The starting design is a 67-residue minibinder that lays its third helix across a thioredoxin domain-containing protein from Flavobacteriia. Every structure here is computed, and every statement about binding is inferred from those structures, with nothing measured.

Target: MLNYLPHVKKMTLLLLMAIAAVSCTTKEPSTTEVVQRDYLTQLIDQPATDKVQVINFWATWCLPCVEELPAFVAIDDNENVEVILISLDDVENVEQLVNPFLEENNITATVKLLDDPYAAEWIPMVDQHWDGAIPATLIQKGSKKMFYNTSFTASELEEEVNKFL

Starting binder: MEDFLKFFSEEFFEEMKKLMEAIFLLFSKGANSDDEKKKVRRYFSRFRIRYAYARRKYRKYKREKRQ

Co-folded model of the target and the binder:
């Protein structure tokens, strides 16, 4: 009589396992896609849109980057503007740092994470004088491009984007 | 020198530690460690960007102090 057969315990365990399996789905707020250098070169050299593209390089560890993000989210509401936020965070931190940050701060603009081991090669593709320091922003439409290695207020960003509209 | 080092965060030194550990592991495993070579290159790339960030913060601090 040492045979435990508590149907309630087995059903409880199976139910808990089923709940865990259902909970394994990817969260809707996370749109962070991990990309490589080829994405970046295609984005810059072969834009697929007539919109003004605002490409911002940031990371969760960069305070001035984080402080300016609301300005980029706001200008993304303009139907003639496309904001692309490129995180330079470590790829292993996407689920623990980047995605929670996006949810907590209601970041609705497109987010990519650049996981490329050759920064000395891709940094000059963005701008030949850039040393990789963030915040940095590339604004482009057609063949017109302007690179900024500074942070923006909302009004400063609007002023610069308006030059492309 | 001491002022310059203040602009290197704890996170910078943690990334430098990760880079050193990856280099040590690569040397321990030898020539058939393509994964370790890729990890060293990735950590070096991360270190470079964090260094550029810290250096820019220091240069901005210096300019503002002169004013």
């Amino acid at each position: 009589m040492l045979n435990y057969l508590p149907h309630v315990k087995k059903m409880t365990l199976l139910l808990l396992m089923a709940i865990a399996a259902v909970s394994c789905t990817t969260k809707e707020p996370s749109t962070t896609e991990v990309v490589q250098r080829d994405y970046l070169t295609q984005l810059i050299d072969q834009p697929a849109t007539d919109k003004v593209q605002v490409i911002n390089f940031w990371a969760t560890w960069c305070l001035p980057c984080v402080e300016e993000l609301p300005a980029f989210v706001a200008i993304d509401d303009n139907e003639n503007v496309e904001v692309i936020l490129i995180s330079l965070d470590d790829v292993e931190n996407v689920e623990q740092l980047v995605n929670p940050f996006l949810e907590e701060n209601n970041i609705t603009a497109t987010v990519k994470l650049l996981d490329d081991p050759y920064a000395a090669e891709w940094i000059p593709m963005v701008d030949q004088h850039w040393d990789g320091a963030i915040p940095a922003t590339l604004i482009q439409k057609g063949s017109k491009k302007m690179f900024y290695n500074t942070s923006f207020t909302a009004s400063e960003l609007e002023e610069e984007v308006n030059k492309f509209l | 020198m001491e002022d310059f080092l203040k602009f290197f965060s704890e996170e910078f030194f943690e990334e430098m530690k990760k880079l050193m550990e990856a280099i040590f592991l690569l040397f321990s495993k030898g020539a058939n460690s393509d994964d370790e070579k890729k990890k060293v290159r990735r950590y070096f790339s991360r270190f470079r960007i964090r260094y550029a960030y810290a250096r820019r913060k220091y240069r901005k601090y210096k300019r503002e102090k002169r004013q």

Binder Arg42, Arg46 and Arg50 form salt bridges with an acidic patch made of target Asp90, Glu92 and Asp115. Binder Ile49 and Tyr53 rest against target Trp61, while binder Arg55 and Arg56 pair with target Asp131. This design is the first parent sequence, the best so far, against which a candidate is judged.

With p.Arg46Lys, p.Arg48Ala and p.Tyr53Glu, the binder's predicted hold on the target loosens sharply. No reliable pose emerges. In the parent sequence, Tyr53 covers target Trp61, Cys62 and Ile134, a largely nonpolar surface that plausibly suits a carboxylate poorly, though the three effects cannot be separated.

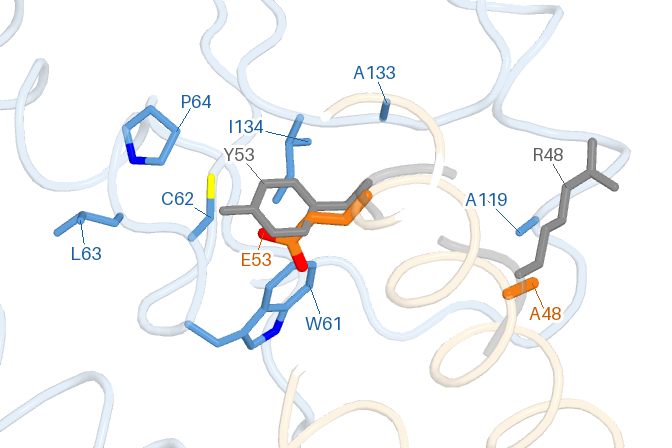
The edits p.Tyr53Glu and p.Arg48Ala, overlaid on the parent pose near target Trp61, Ile134 and Ala119, with old side chains gray, new ones orange and target residues blue. Here and below, any dashes link polar atoms that lie close in one sampled model; the text goes by what most predictions agree on, which may be fewer bonds.

The candidate carrying p.Lys38Glu, p.Arg48Ala and p.Arg56Lys is predicted to bind more tightly. Glu38 rests on target Pro117, which lysine only grazed, and Ala48 gives up arginine's contact with target Ala120. Lys56 loses the salt bridge to target Asp131 but lies against Ala133 and Asn149, hydrogen bonding to the latter's backbone. Binder Tyr53 also gains target Pro64, while binder Ile49 leaves target Trp122. Closer packing may outweigh the losses, but no single edit can be credited. This becomes the parent sequence.

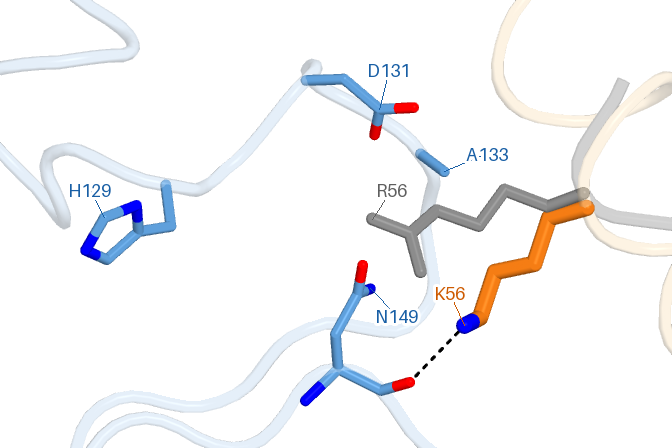
The edit p.Arg56Lys beside target Asp131, Ala133 and Asn149.

In the p.Ser45Pro and p.Arg50Glu variant, the modelled association is much weaker than in the parent sequence. It has no trustworthy pose. Proline strains a helix and cannot replace Ser45's hydrogen bonds to the backbone of target Pro117 and Ala119. Glu50 would face target Asp90 with like charge where arginine made a salt bridge. Either could explain the result.

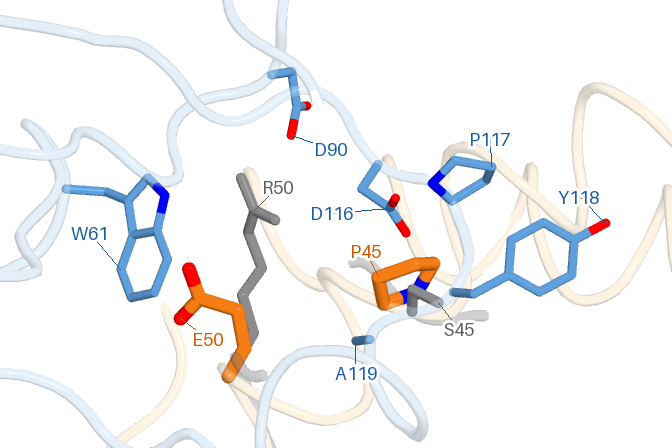
The edits p.Ser45Pro and p.Arg50Glu, overlaid on the parent pose by target Ala119, Trp61 and Asp90.

With p.Lys18His and p.Arg46Tyr, the expected grip slackens greatly. The binder's placement becomes uncertain. Lys18, on the second helix, only brushed target Asp90, so the likelier cause is that neutral tyrosine cannot keep Arg46's salt bridges to target Asp90 and Glu92.

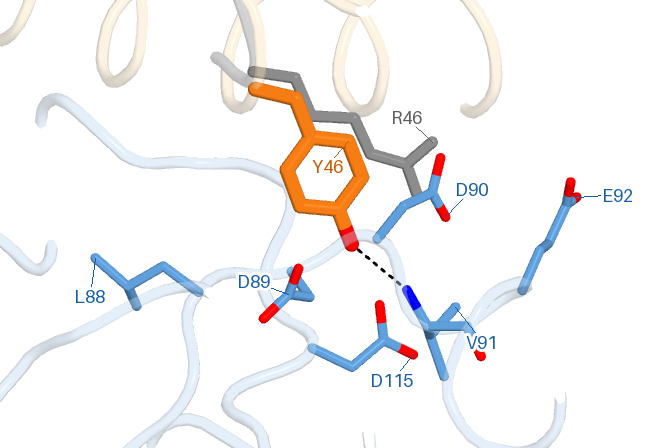
The edit p.Arg46Tyr near target Asp90 and Glu92.

Combining p.Arg41His and p.Arg46Leu gives far looser predicted binding. The pose shifts, and neither new residue keeps a steady contact, where Arg41 had hydrogen bonded to target Tyr118 and Arg46 had paired with the acids. Binder Arg50 also loses target Asp90, suggesting that the acidic patch helps set the helix's position.

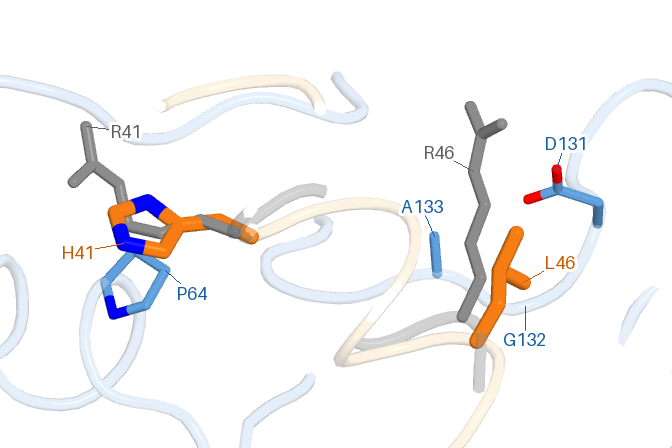
The edits p.Arg46Leu and p.Arg41His, with the old binder overlaid on the new pose and target Pro64, Asp131 and Ala133 drawn.

For p.Arg46Lys with p.Tyr53Ser, the computed interaction is much weaker than the parent's. Lys46 keeps the salt bridges to target Asp90 and Glu92. Ser53 hydrogen bonds to the backbone of target Ile134 but abandons the ring's packing on Trp61, Cys62 and Pro64. The pose moves, pulling binder Ser45 off target Ala119 and binder Arg50 off Asp90. The missing ring seems the likelier cause.

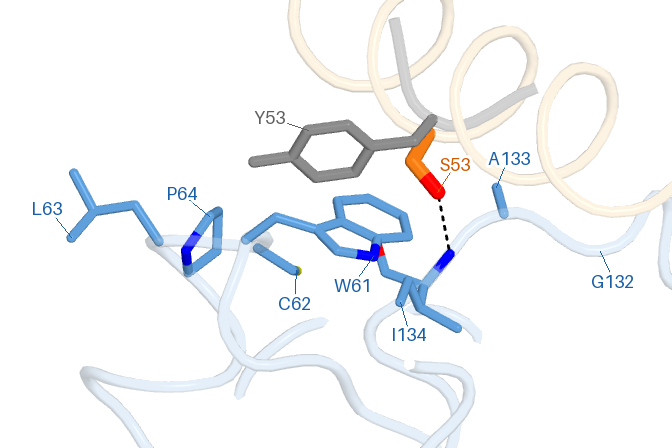
The edit p.Tyr53Ser among target Trp61, Cys62, Pro64 and Ile134.

With p.Glu15Pro, p.Ser45Thr and p.Ala52Arg, the predicted hold falls off steeply. No dependable pose remains. Removing Glu15 should ease repulsion from target Asp90, but proline may disrupt the second helix. Branched threonine could crowd target Ala119, and arginine may not fit where Ala52 nestled against target Asp131 and Ala133.

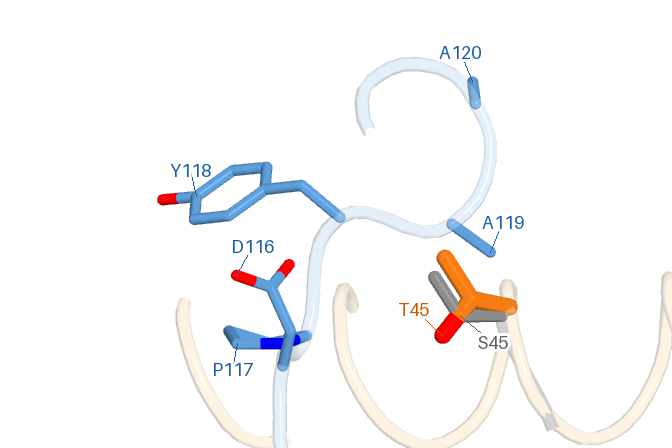
The edit p.Ser45Thr, overlaid on the parent pose beside target Pro117 and Ala119.

The candidate with p.Arg41Trp, p.Tyr53Arg and p.Lys56Phe is expected to bind far more loosely. Its position is unresolved. Arg53 would bring charge to the nonpolar surface around target Trp61, and Phe56 cannot donate a side-chain hydrogen bond to target Asn149. Trp41 adds bulk beside target Tyr118, with unknown effect.

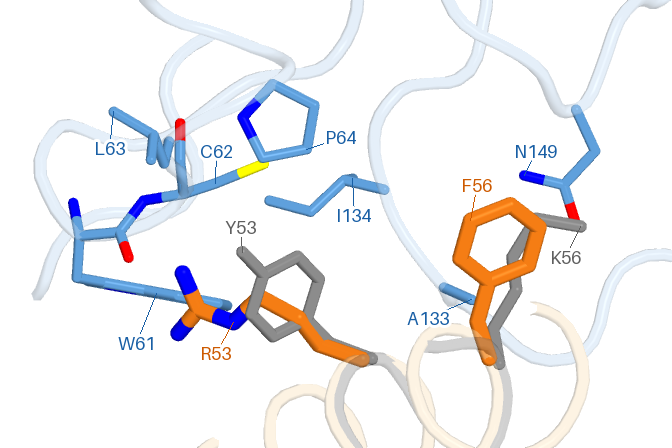
The edits p.Tyr53Arg and p.Lys56Phe, overlaid on the parent pose near target Trp61, Ile134 and Asn149.

In the p.Arg50Met, p.Tyr53Lys and p.Arg55His variant, predicted affinity is well below the parent's. No convincing pose appears. The edits remove the arginines that paired with target Asp90 and Asp131, and replace the ring against target Trp61 with a flexible, charged chain. Any of these losses may contribute.

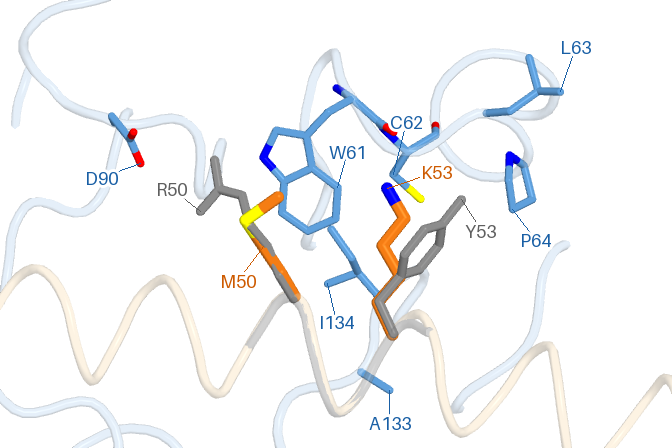
The edits p.Tyr53Lys and p.Arg50Met, overlaid on the parent pose by target Trp61, Asp90 and Ile134.

With p.Arg41Leu, p.Arg55Ile and p.Lys56His, the modelled hold loosens markedly. Leu41 still touches target Tyr118, without the hydrogen bond. Ile55 loses the salt bridge to target Asp131, and His56 keeps target Ala133 but lets go of Asn149. Nonpolar contact alone apparently does not make up for these polar links together.

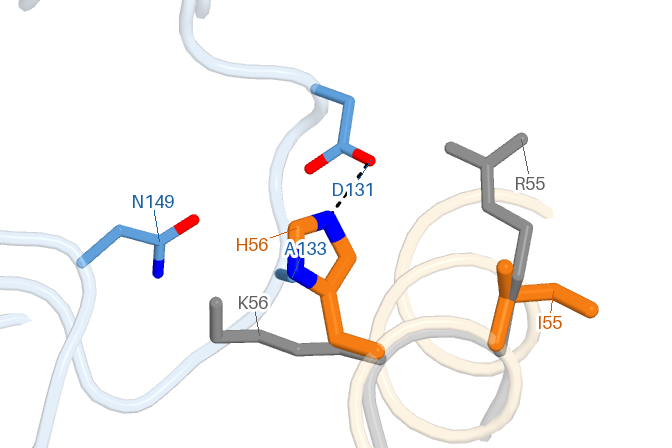
The edits p.Lys56His and p.Arg55Ile near target Asp131, Ala133 and Asn149.

Together, p.Glu38Lys, p.Arg41Tyr and p.Arg46Lys give much looser predicted binding. The pose is unreliable. Lys38 restores the residue that only grazed target Pro117, and Tyr41 changes the partner of target Tyr118. Since Lys46 kept its salt bridges in an earlier candidate, the contacts leave this drop largely unexplained.

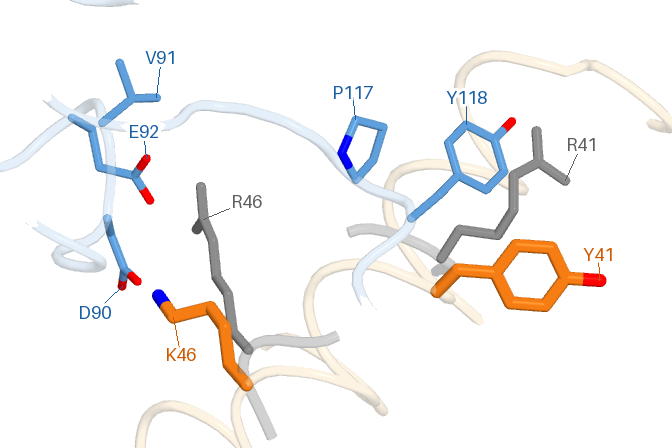
The edits p.Arg46Lys and p.Arg41Tyr, overlaid on the parent pose by target Asp90, Glu92 and Tyr118.

In the p.Glu38Lys, p.Tyr43Ile and p.Arg66Ala variant, the computed association is far weaker than the parent's. The binder finds no clear placement. Tyr43 only skimmed target Glu92, and Arg66 had no lasting contact. Losing Glu38 from target Pro117 may matter again, although the starting design held a pose with lysine there.

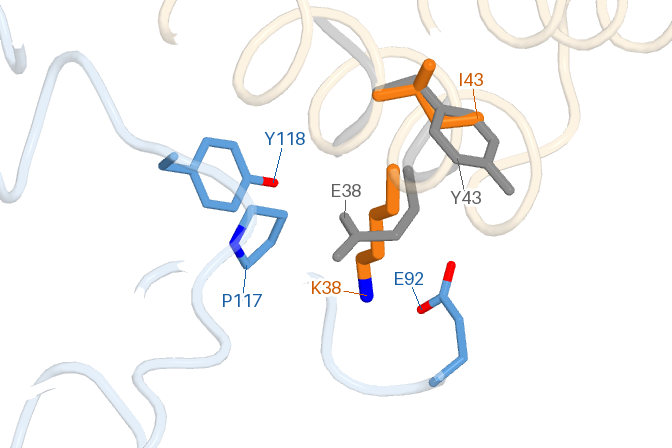
The edits p.Glu38Lys and p.Tyr43Ile, overlaid on the parent pose near target Pro117 and Glu92.

With p.Arg41His and p.Lys57Arg, the predicted hold tightens greatly. His41 stays against target Tyr118 without arginine's hydrogen bond. Arg57 reaches target Pro64, where lysine had no steady partner, and Phe12 on the binder's second helix now meets target Trp61. Wider coverage of this nonpolar surface may explain the gain, though neither edit is tested alone. His41 also appeared alongside Leu46, which points to leucine in that earlier loss. This becomes the parent sequence.

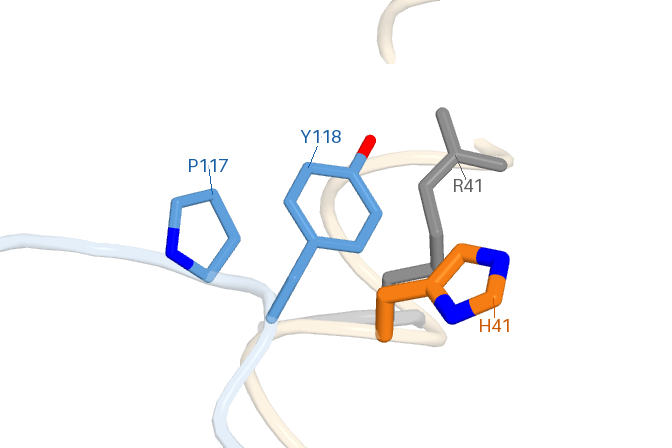
The edit p.Arg41His beside target Pro117 and Tyr118.

The candidate bearing p.Arg46Phe and p.Lys60Glu is predicted to bind much more loosely. Phe46 loses hold of target Asp90 and Glu92, while position 60 has no steady contact before or after. Binder Ile49 gains target Ala119, but binder Phe12 leaves target Trp61 and Tyr53 loses a hydrogen bond to the backbone of target Leu63. The lost salt bridges are the likeliest trigger.

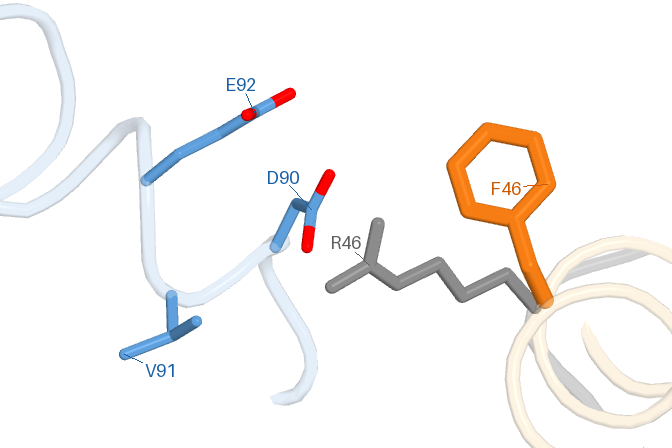
The edit p.Arg46Phe near target Asp90, Val91 and Glu92.

In the p.Phe4Trp, p.Ser33Gly and p.Arg46Phe variant, expected binding is far weaker than the parent's. Positions 4 and 33 make no steady target contact either way. Phe46 touches target Asp90 but cannot pair with its charge. Binder Arg50 loses its salt bridge there too, and binder Phe12 leaves target Trp61. Position 46 again appears to need a positive charge.

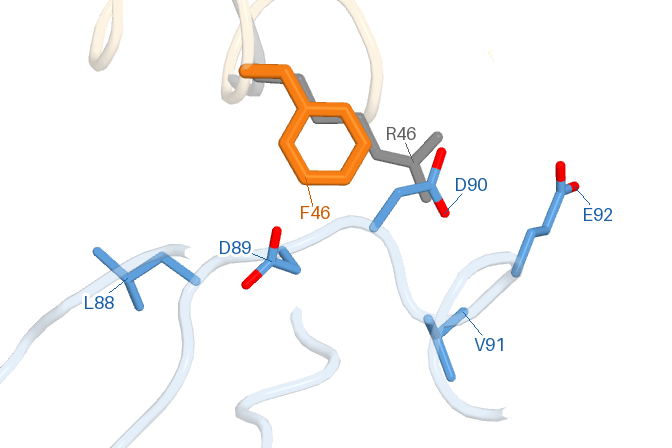
The edit p.Arg46Phe among target Leu88, Asp90 and Glu92.

With p.Ile23Thr, p.Tyr51Ala and p.Tyr53Thr, the modelled grip weakens substantially. Thr53 keeps target Trp61 and Ile134, hydrogen bonding to the latter's backbone, but loses Cys62, Leu63 and Pro64. Binder Phe12 also leaves target Trp61. Threonine is probably too small to span this surface, although positions 23 and 51, which lack steady target contacts, could affect the binder's fold.

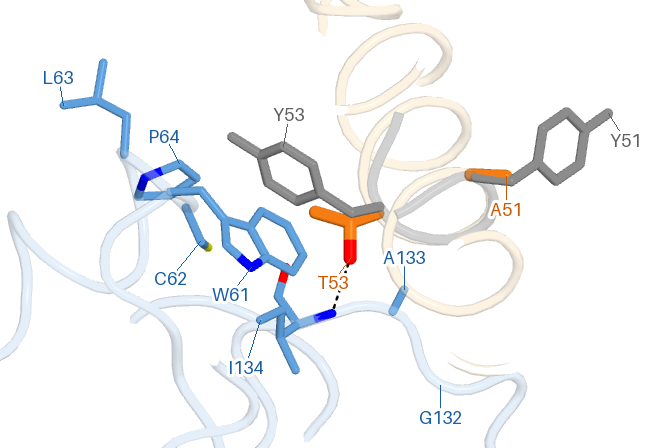
The edits p.Tyr53Thr and p.Tyr51Ala, with target Trp61, Cys62, Pro64 and Ile134.

The best design overall carries p.Lys38Glu, p.Arg41His, p.Arg48Ala, p.Arg56Lys and p.Lys57Arg. It is predicted to bind far more tightly than the starting design, with a confidently modelled interface.

Final binder: MEDFLKFFSEEFFEEMKKLMEAIFLLFSKGANSDDEKEKVHRYFSRFAIRYAYARKRYRKYKREKRQ

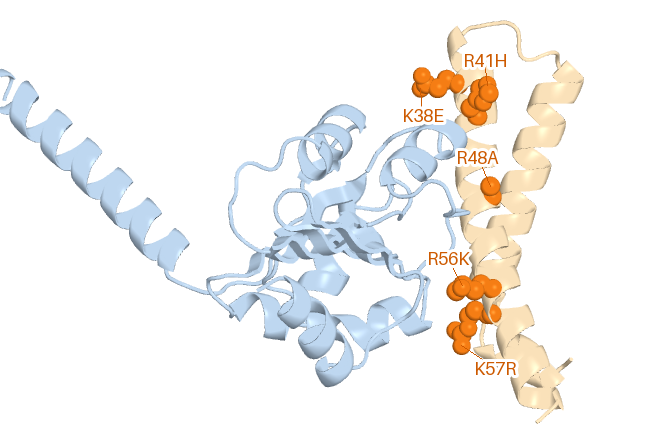
The whole final complex, with the target pale blue, the binder pale orange and side chains that differ from the start as orange spheres.

For this target, the predictions favor a helix that serves both an acidic patch and a nonpolar one. Positive side chains at binder positions 42, 46 and 50 pair with target Asp115, Asp90 and Glu92. Tyrosine at binder position 53 spans target Trp61, Cys62, Pro64 and Ile134, supported by binder Phe12 and Ile49 on Trp61 and Arg57 on Pro64. Small binder residues, Ser45 and Ala52, fit the close approaches to target Ala119 and Ala133. At the edges, binder Glu38 and His41 cover target Pro117 and Tyr118, and binder Lys56 donates a hydrogen bond to target Asn149.

Because the edits always come in groups, each preference is an inference. The predictions most consistently disfavor neutral residues at position 46 and small or charged residues at 53. More tentatively, they argue against losing the positive charge at 50, adding bulk at 45 or 52, and placing proline within the helices.